Biochemist: The target is a bacterial DUF503 domain-containing protein: MIIGVRTFDLYIPGCRSLKEKRFVVKSLRDKIRSRFNVSVAEVDHHDLWQRVKIAVVVVNTSADYTNGLLDKVLQIVESERRVNIIEIQTELL

The starting binder is a nanobody: QVQLQESGGGLVQAGGSLRLSCAASGGTSNLVLMGWFRQAPGKEREFVAASSWAGVRTYYADSVRGRFTISRDNAKNTVYLEMNSLKPEDTAVYYCAALRGFYDDEITAEGVSFWGQGTQVTVSS

Here is the predicted structure of the unmutated complex.
Amino acid sequence: MIIGVRTFDLYIPGCRSLKEKRFVVKSLRDKIRSRFNVSVAEVDHHDLWQRVKIAVVVVNTSADYTNGLLDKVLQIVESERRVNIIEIQTELL
Amino acid sequence: QVQLQESGGGLVQAGGSLRLSCAASGGTSNLVLMGWFRQAPGKEREFVAASSWAGVRTYYADSVRGRFTISRDNAKNTVYLEMNSLKPEDTAVYYCAALRGFYDDEITAEGVSFWGQGTQVTVSS
């Protein structure tokens, strides 16, 4: 059993409210979940307007498939023009 | 540890072209950006160009925009810098750089996590 976790620490320039942040985060989560069978959660910076940390988690039997899926998720996050990636962390369990 | 290996430097006449490459090896899974800085004699190291790790976004210093193109081969963990319309003021040691993070879209030498050894580019008139 392989548990893949990738966290994305994101900056949202120009965001002026928690409501605006929630819209951006929901949009990003929906894009990821529409393409992949993964869990996506906001895991830090809940009270900050311009900051969010999201975690993407997947369970599989193959490390190569898991890494490939997490790389495709990275591409989706990089394509979201409303956010900038500050930092990522990746772990296979 | 991430290891960065540059190649492709050399001597070229003004108006000419060069292509630099940089291959990354080691623990690259947490890298966010990969790109190039340069340092001319007696000057500080300055940003040239960078690509996001998945290759979706590119960043350029104003002095090279329109003349240099950065690209990435994800299968080889390699970034390329195509340098066209080269000028004598482009003469410098070019350093490959990899970042584990950056803030506010500012790409500065202080934010670089790993450096290559550098490759000399010399543009003669």

How does it sit?

Structural biologist: All structures and binding effects here are computed rather than measured, and numbering runs sequentially along each chain. The binder's CDR2 gathers around target Glu78, at a helix end, with Arg57 reaching the following loop. CDR1 and CDR3 meet the target strand from Asn84 to Thr90.

Biochemist: What does the first trial, Ser29→Tyr in CDR1, do?

Structural biologist: Predicted binding is essentially unchanged, so the start remains the incumbent, our best so far. Serine only grazes the target, while the tyrosine variant hydrogen-bonds to its Arg6, Asn67 and Thr90. Extra contacts need not bring an advantage.

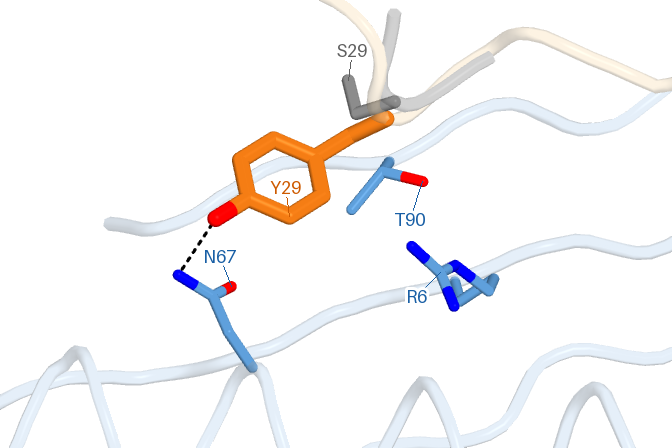
Ser29→Tyr near target Arg6, Asn67 and Thr90, with the old side chain gray, the new one orange and target residues blue. In every panel, a dashed line is a polar contact in that particular model; the text counts only contacts that most of the models share.

Biochemist: And Arg57→Phe in CDR2 with Asp104→Tyr in CDR3?

Structural biologist: The pair ranks worse, with no reliable placement. Arg57 hydrogen-bonds to target Asn84 and the backbone of Glu78, Glu80 and Val83, which a phenyl ring cannot do. Asp104 merely brushes target Tyr11. This trial cannot separate the swaps.

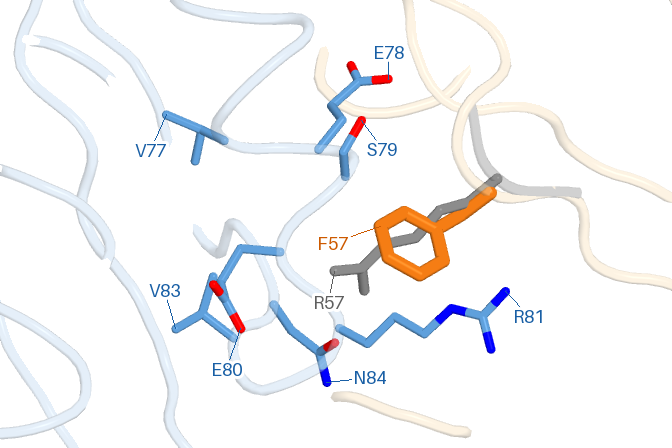
Arg57→Phe laid onto the earlier pose, near target Glu78, Glu80, Val83 and Asn84.

Biochemist: What about Gly101→Arg in CDR3?

Structural biologist: It is a predicted gain and becomes the incumbent. Glycine hardly reaches target Ile86. Arginine lies against it and forms a salt bridge with target Glu87, despite the like charge of target Arg51 nearby. Having a side chain against this strand may be what helps.

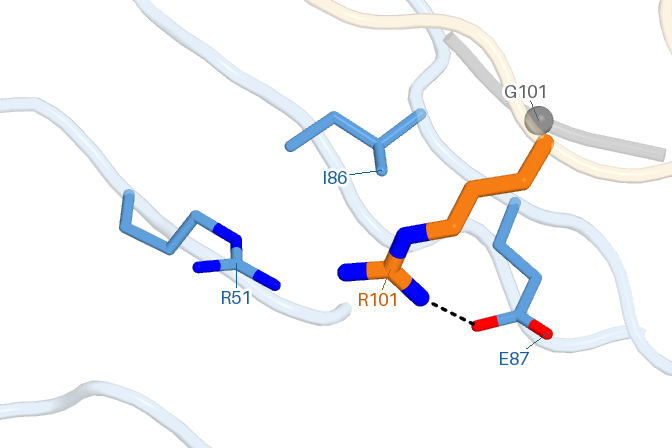
Gly101→Arg beside target Arg51, Ile86 and Glu87.

Biochemist: Suppose Ser52→Thr in CDR2 comes with Arg101→Glu?

Structural biologist: Predicted binding is greatly reduced, and the pose becomes uncertain. Ser52 hydrogen-bonds to target Glu78, and threonine retains a hydroxyl. Glutamate at 101 would put a negative charge beside target Glu87. Repulsion is plausible, though both swaps come together.

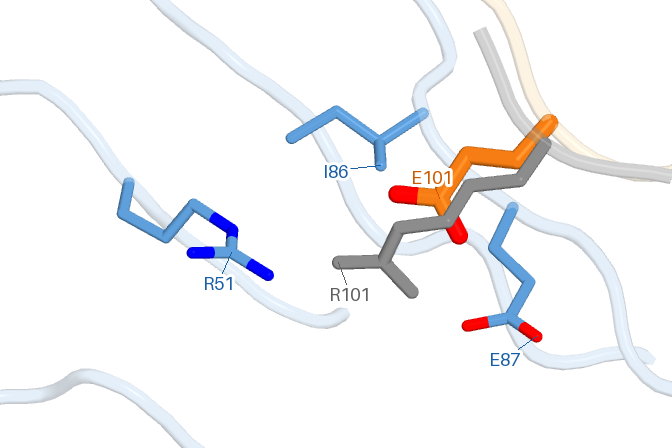
Arg101→Glu laid onto the earlier pose, near target Arg51, Ile86 and Glu87.

Biochemist: What does Arg57→Phe do alone?

Structural biologist: It ranks far worse, without a dependable binding arrangement. Arginine's guanidinium offers several hydrogen-bond donors, well suited to backbone carbonyls exposed where a target helix ends. Phenylalanine offers none, so it probably removes an anchor.

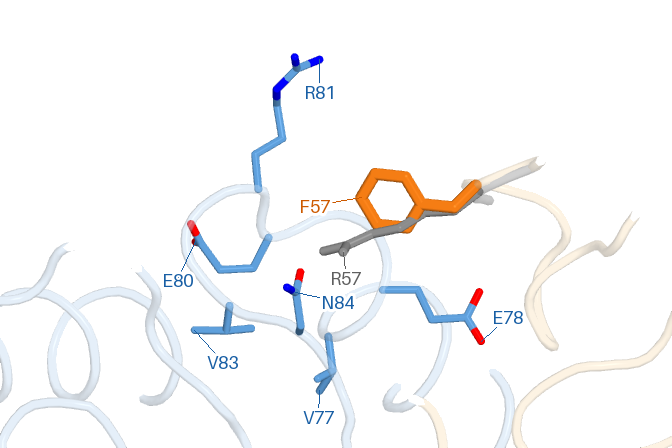
Arg57→Phe laid onto the earlier pose, beside target Glu78, Glu80, Val83 and Asn84.

Biochemist: How does Ala54→Asn in CDR2 fare?

Structural biologist: It is a large predicted loss. Alanine nestles against target Leu74, Gln75 and Glu78. Asparagine keeps the backbone hydrogen bond to Glu78 but loses Leu74. A larger, polar group seems ill suited to this close fit against the helix.

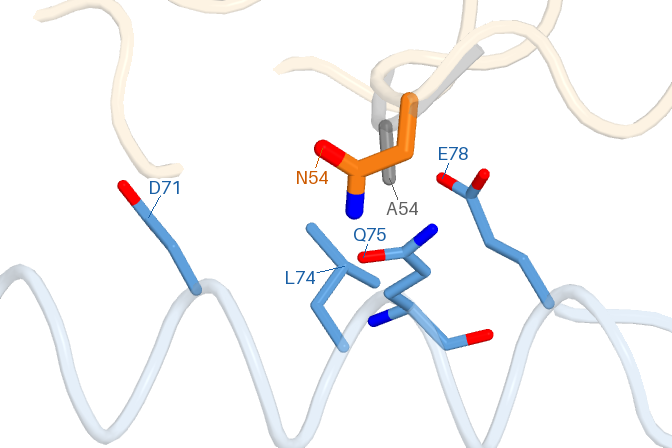
Ala54→Asn near target Leu74, Gln75 and Glu78.

Biochemist: And Phe102→Leu in CDR3?

Structural biologist: That comes out ahead in the prediction and is carried forward. Both residues make the same backbone-to-backbone hydrogen bond with target Ile86, so the contacts do not explain the difference.

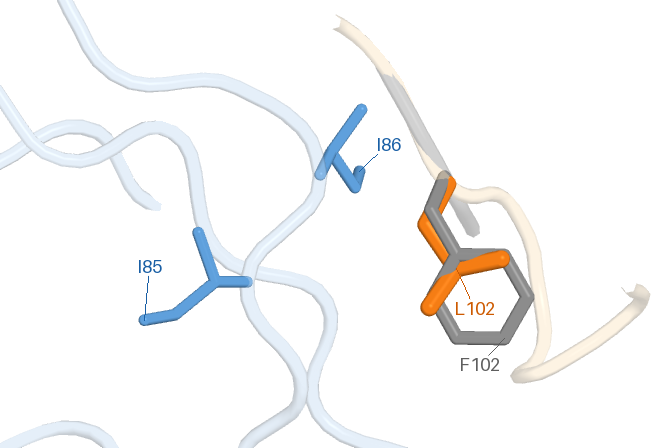
Phe102→Leu beside target Ile85 and Ile86.

Biochemist: What happens next door with Tyr103→Val?

Structural biologist: It ranks worse. Tyrosine rests on target Ile86, whereas valine makes no lasting contact, presumably being too short. Binder Val32, Arg101 and Asp105 pick up contacts along the strand, but Arg101 loses its packing against target Glu87.

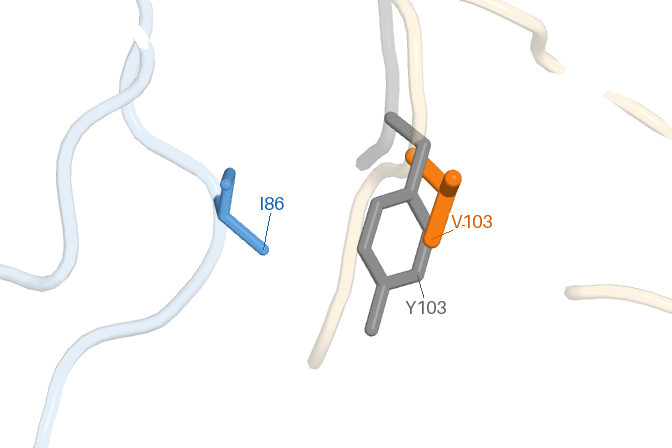
Tyr103→Val near target Ile86.

Biochemist: What does Arg101→Val give?

Structural biologist: The prediction is about level, so arginine stays. Valine gives up the salt bridge but still leans against target Glu87. This suggests that packing here matters more than positive charge.

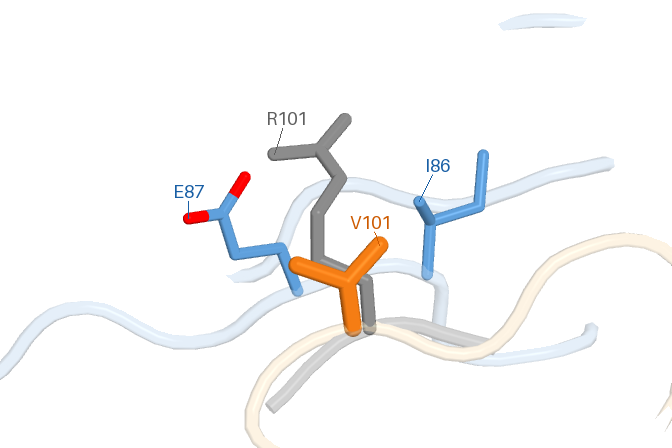
Arg101→Val beside target Ile86 and Glu87.

Biochemist: And Val32→Ser in CDR1?

Structural biologist: It comes out far behind in the prediction. Valine sits against target Glu87 and Ile88, while serine touches Ile85 instead. Binder Ser29 and Asn30 also lose their hydrogen bonds to target Thr90. Valine's nonpolar bulk may hold the whole loop against the strand.

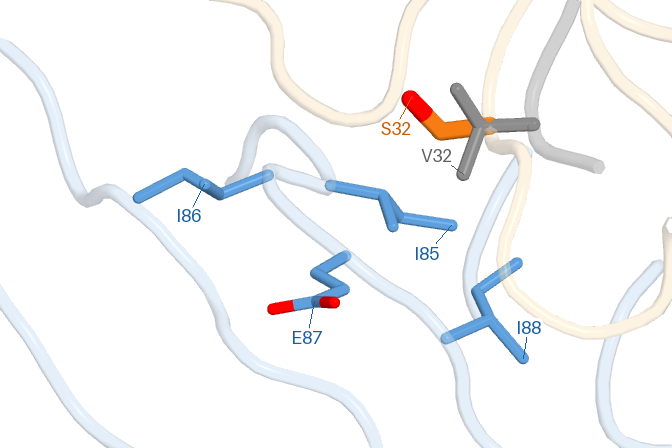
Val32→Ser along target Ile85, Ile86, Glu87 and Ile88.

Biochemist: How about Trp53→Met in CDR2 with Asp105→Asn in CDR3?

Structural biologist: Predicted binding is improved, and both enter the incumbent. Methionine keeps the backbone hydrogen bond to target Glu78 but lacks tryptophan's contact with Leu74. Residue 105 only skims target Asn84 either way, and binder Val32 gains contact with target Ile85. Shedding a negative charge might suit this acidic site, but neither swap can be credited individually.

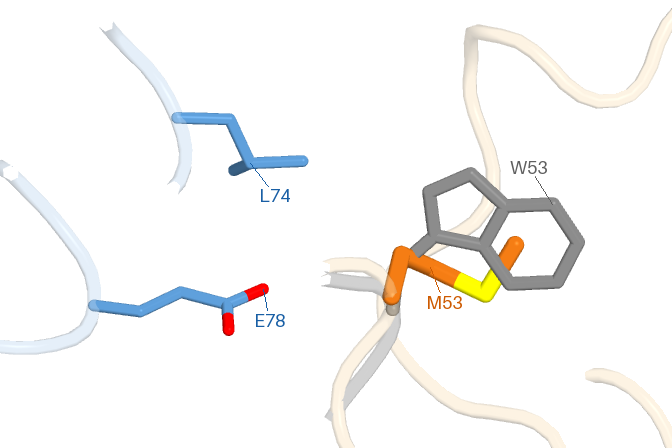
Trp53→Met near target Leu74 and Glu78.

Biochemist: What does Arg57→Phe do in this background?

Structural biologist: It again brings a large predicted loss and no trustworthy pose. The swaps carried forward apparently cannot replace arginine's hydrogen bonds to the target's helix end and loop.

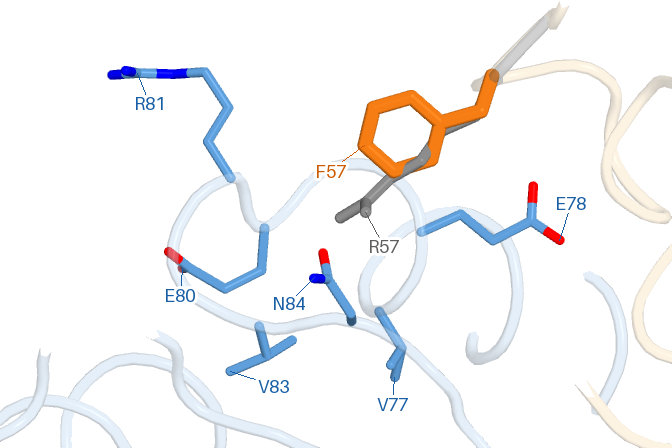
Arg57→Phe laid onto the earlier pose, by target Glu78, Glu80, Val83 and Asn84.

Biochemist: And Gly55→Arg in CDR2 together with Asn105→Asp?

Structural biologist: That ranks far worse, and the binder's position is unresolved. Gly55 lightly touches target Glu78, as Asn105 does target Asn84. Earlier incumbents tolerate Asp105, so I suspect arginine crowds the CDR2 turn or cannot adopt glycine's backbone shape, but that swap is not isolated.

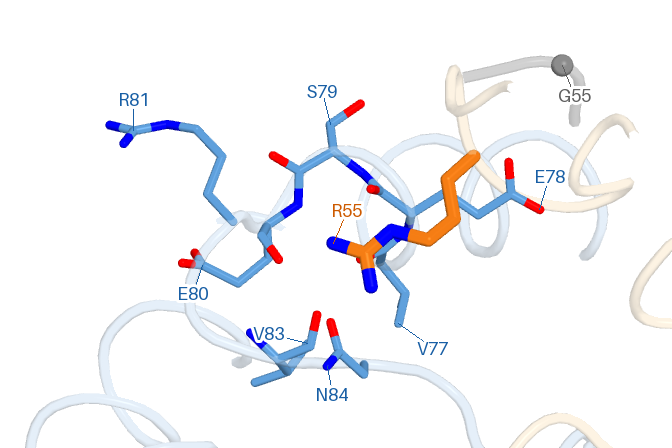
Gly55→Arg laid onto the earlier pose, near target Glu78, Ser79 and Glu80.

Biochemist: What about Met53→Asp?

Structural biologist: Predicted binding is sharply reduced. Aspartate keeps the backbone bond to target Glu78 and even touches Leu74, but binder Ser29 loses its packing with target Thr90, and Asn30 its hydrogen bond to target Gln89. Unlike tryptophan or methionine, aspartate brings a negative charge near a nonpolar leucine and a glutamate, a likely mismatch.

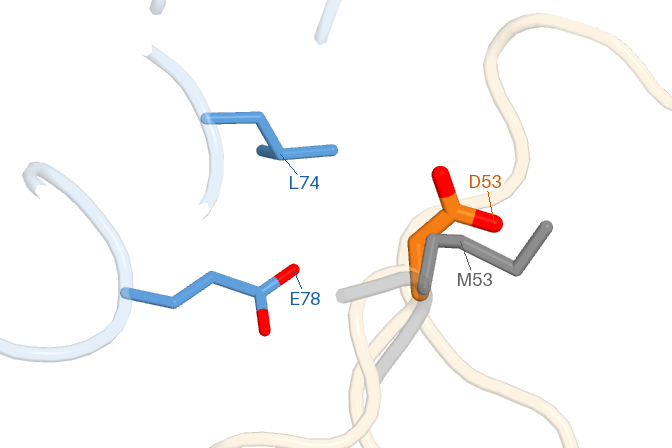
Met53→Asp beside target Leu74 and Glu78.

Biochemist: How does Val32→Leu fare with Tyr103→Val?

Structural biologist: The pair falls behind in the prediction. Leucine keeps target Ile85 and Ile88 but trades Glu87 for Ile86, and valine at 103 again loses its hold on Ile86. Tyr103→Val already ranks worse alone, so leucine's own effect is unclear.

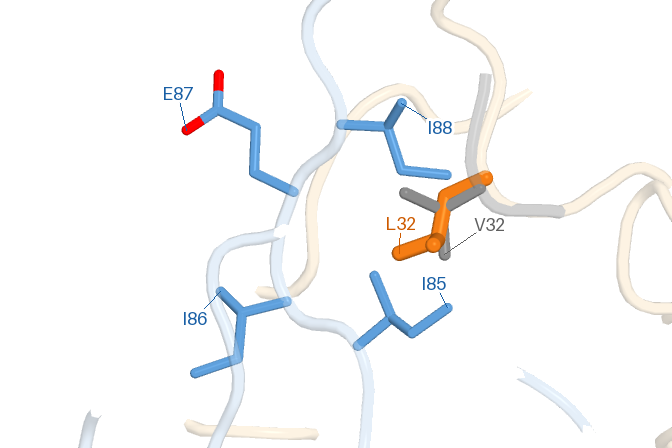
Val32→Leu along target Ile85, Ile86, Glu87 and Ile88.

Biochemist: And Ser52→Thr by itself?

Structural biologist: It ranks about the same, and serine stays. Both side chains touch and hydrogen-bond to target Glu78, so the extra methyl seems tolerated. That points to Arg101→Glu as the likelier cause of their joint loss, although the background differs.

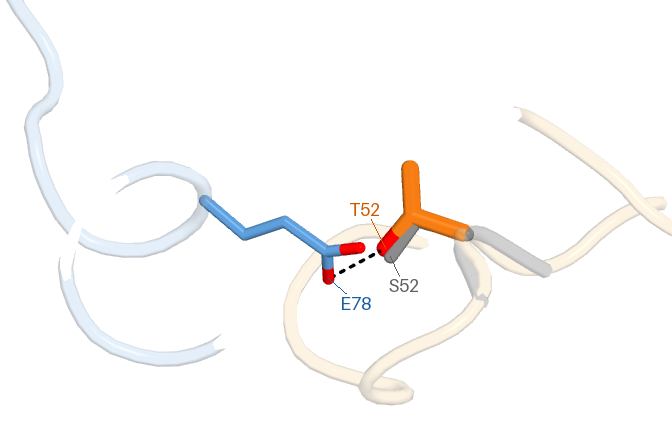
Ser52→Thr beside target Glu78.

Biochemist: Which design is best overall?

Structural biologist: The one carrying Trp53→Met, Gly101→Arg, Phe102→Leu and Asp105→Asn. It ranks far better than the start, with a confidently modelled interface.

Its sequence is: QVQLQESGGGLVQAGGSLRLSCAASGGTSNLVLMGWFRQAPGKEREFVAASSMAGVRTYYADSVRGRFTISRDNAKNTVYLEMNSLKPEDTAVYYCAALRRLYDNEITAEGVSFWGQGTQVTVSS

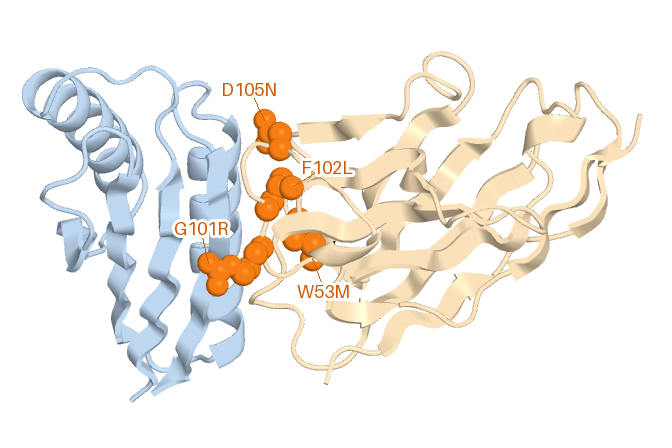
The final complex, with the target pale blue, the binder pale orange and side chains that differ from the start as orange spheres.

Biochemist: So what does this target want from a binder?

Structural biologist: Around the target's Glu78 and the following loop, the predictions favor arginine at binder position 57, a small hydroxyl-bearing residue at 52 and alanine at 54. Position 53 does well with an uncharged, hydrophobic side chain, and glycine is the cautious choice at 55.

Along the target strand, they favor valine at binder position 32, with Asn30 hydrogen-bonding to target Gln89 and Thr90. Position 101 wants a side chain that reaches the strand, arginine and valine serving about equally. Leucine is preferred over phenylalanine at 102, whose backbone pairs with target Ile86, and Tyr103 covers that same isoleucine.

They argue against phenylalanine at 57, the polar replacements at 32 and 54, valine at 103, and negative charge at 53 or, probably, 101.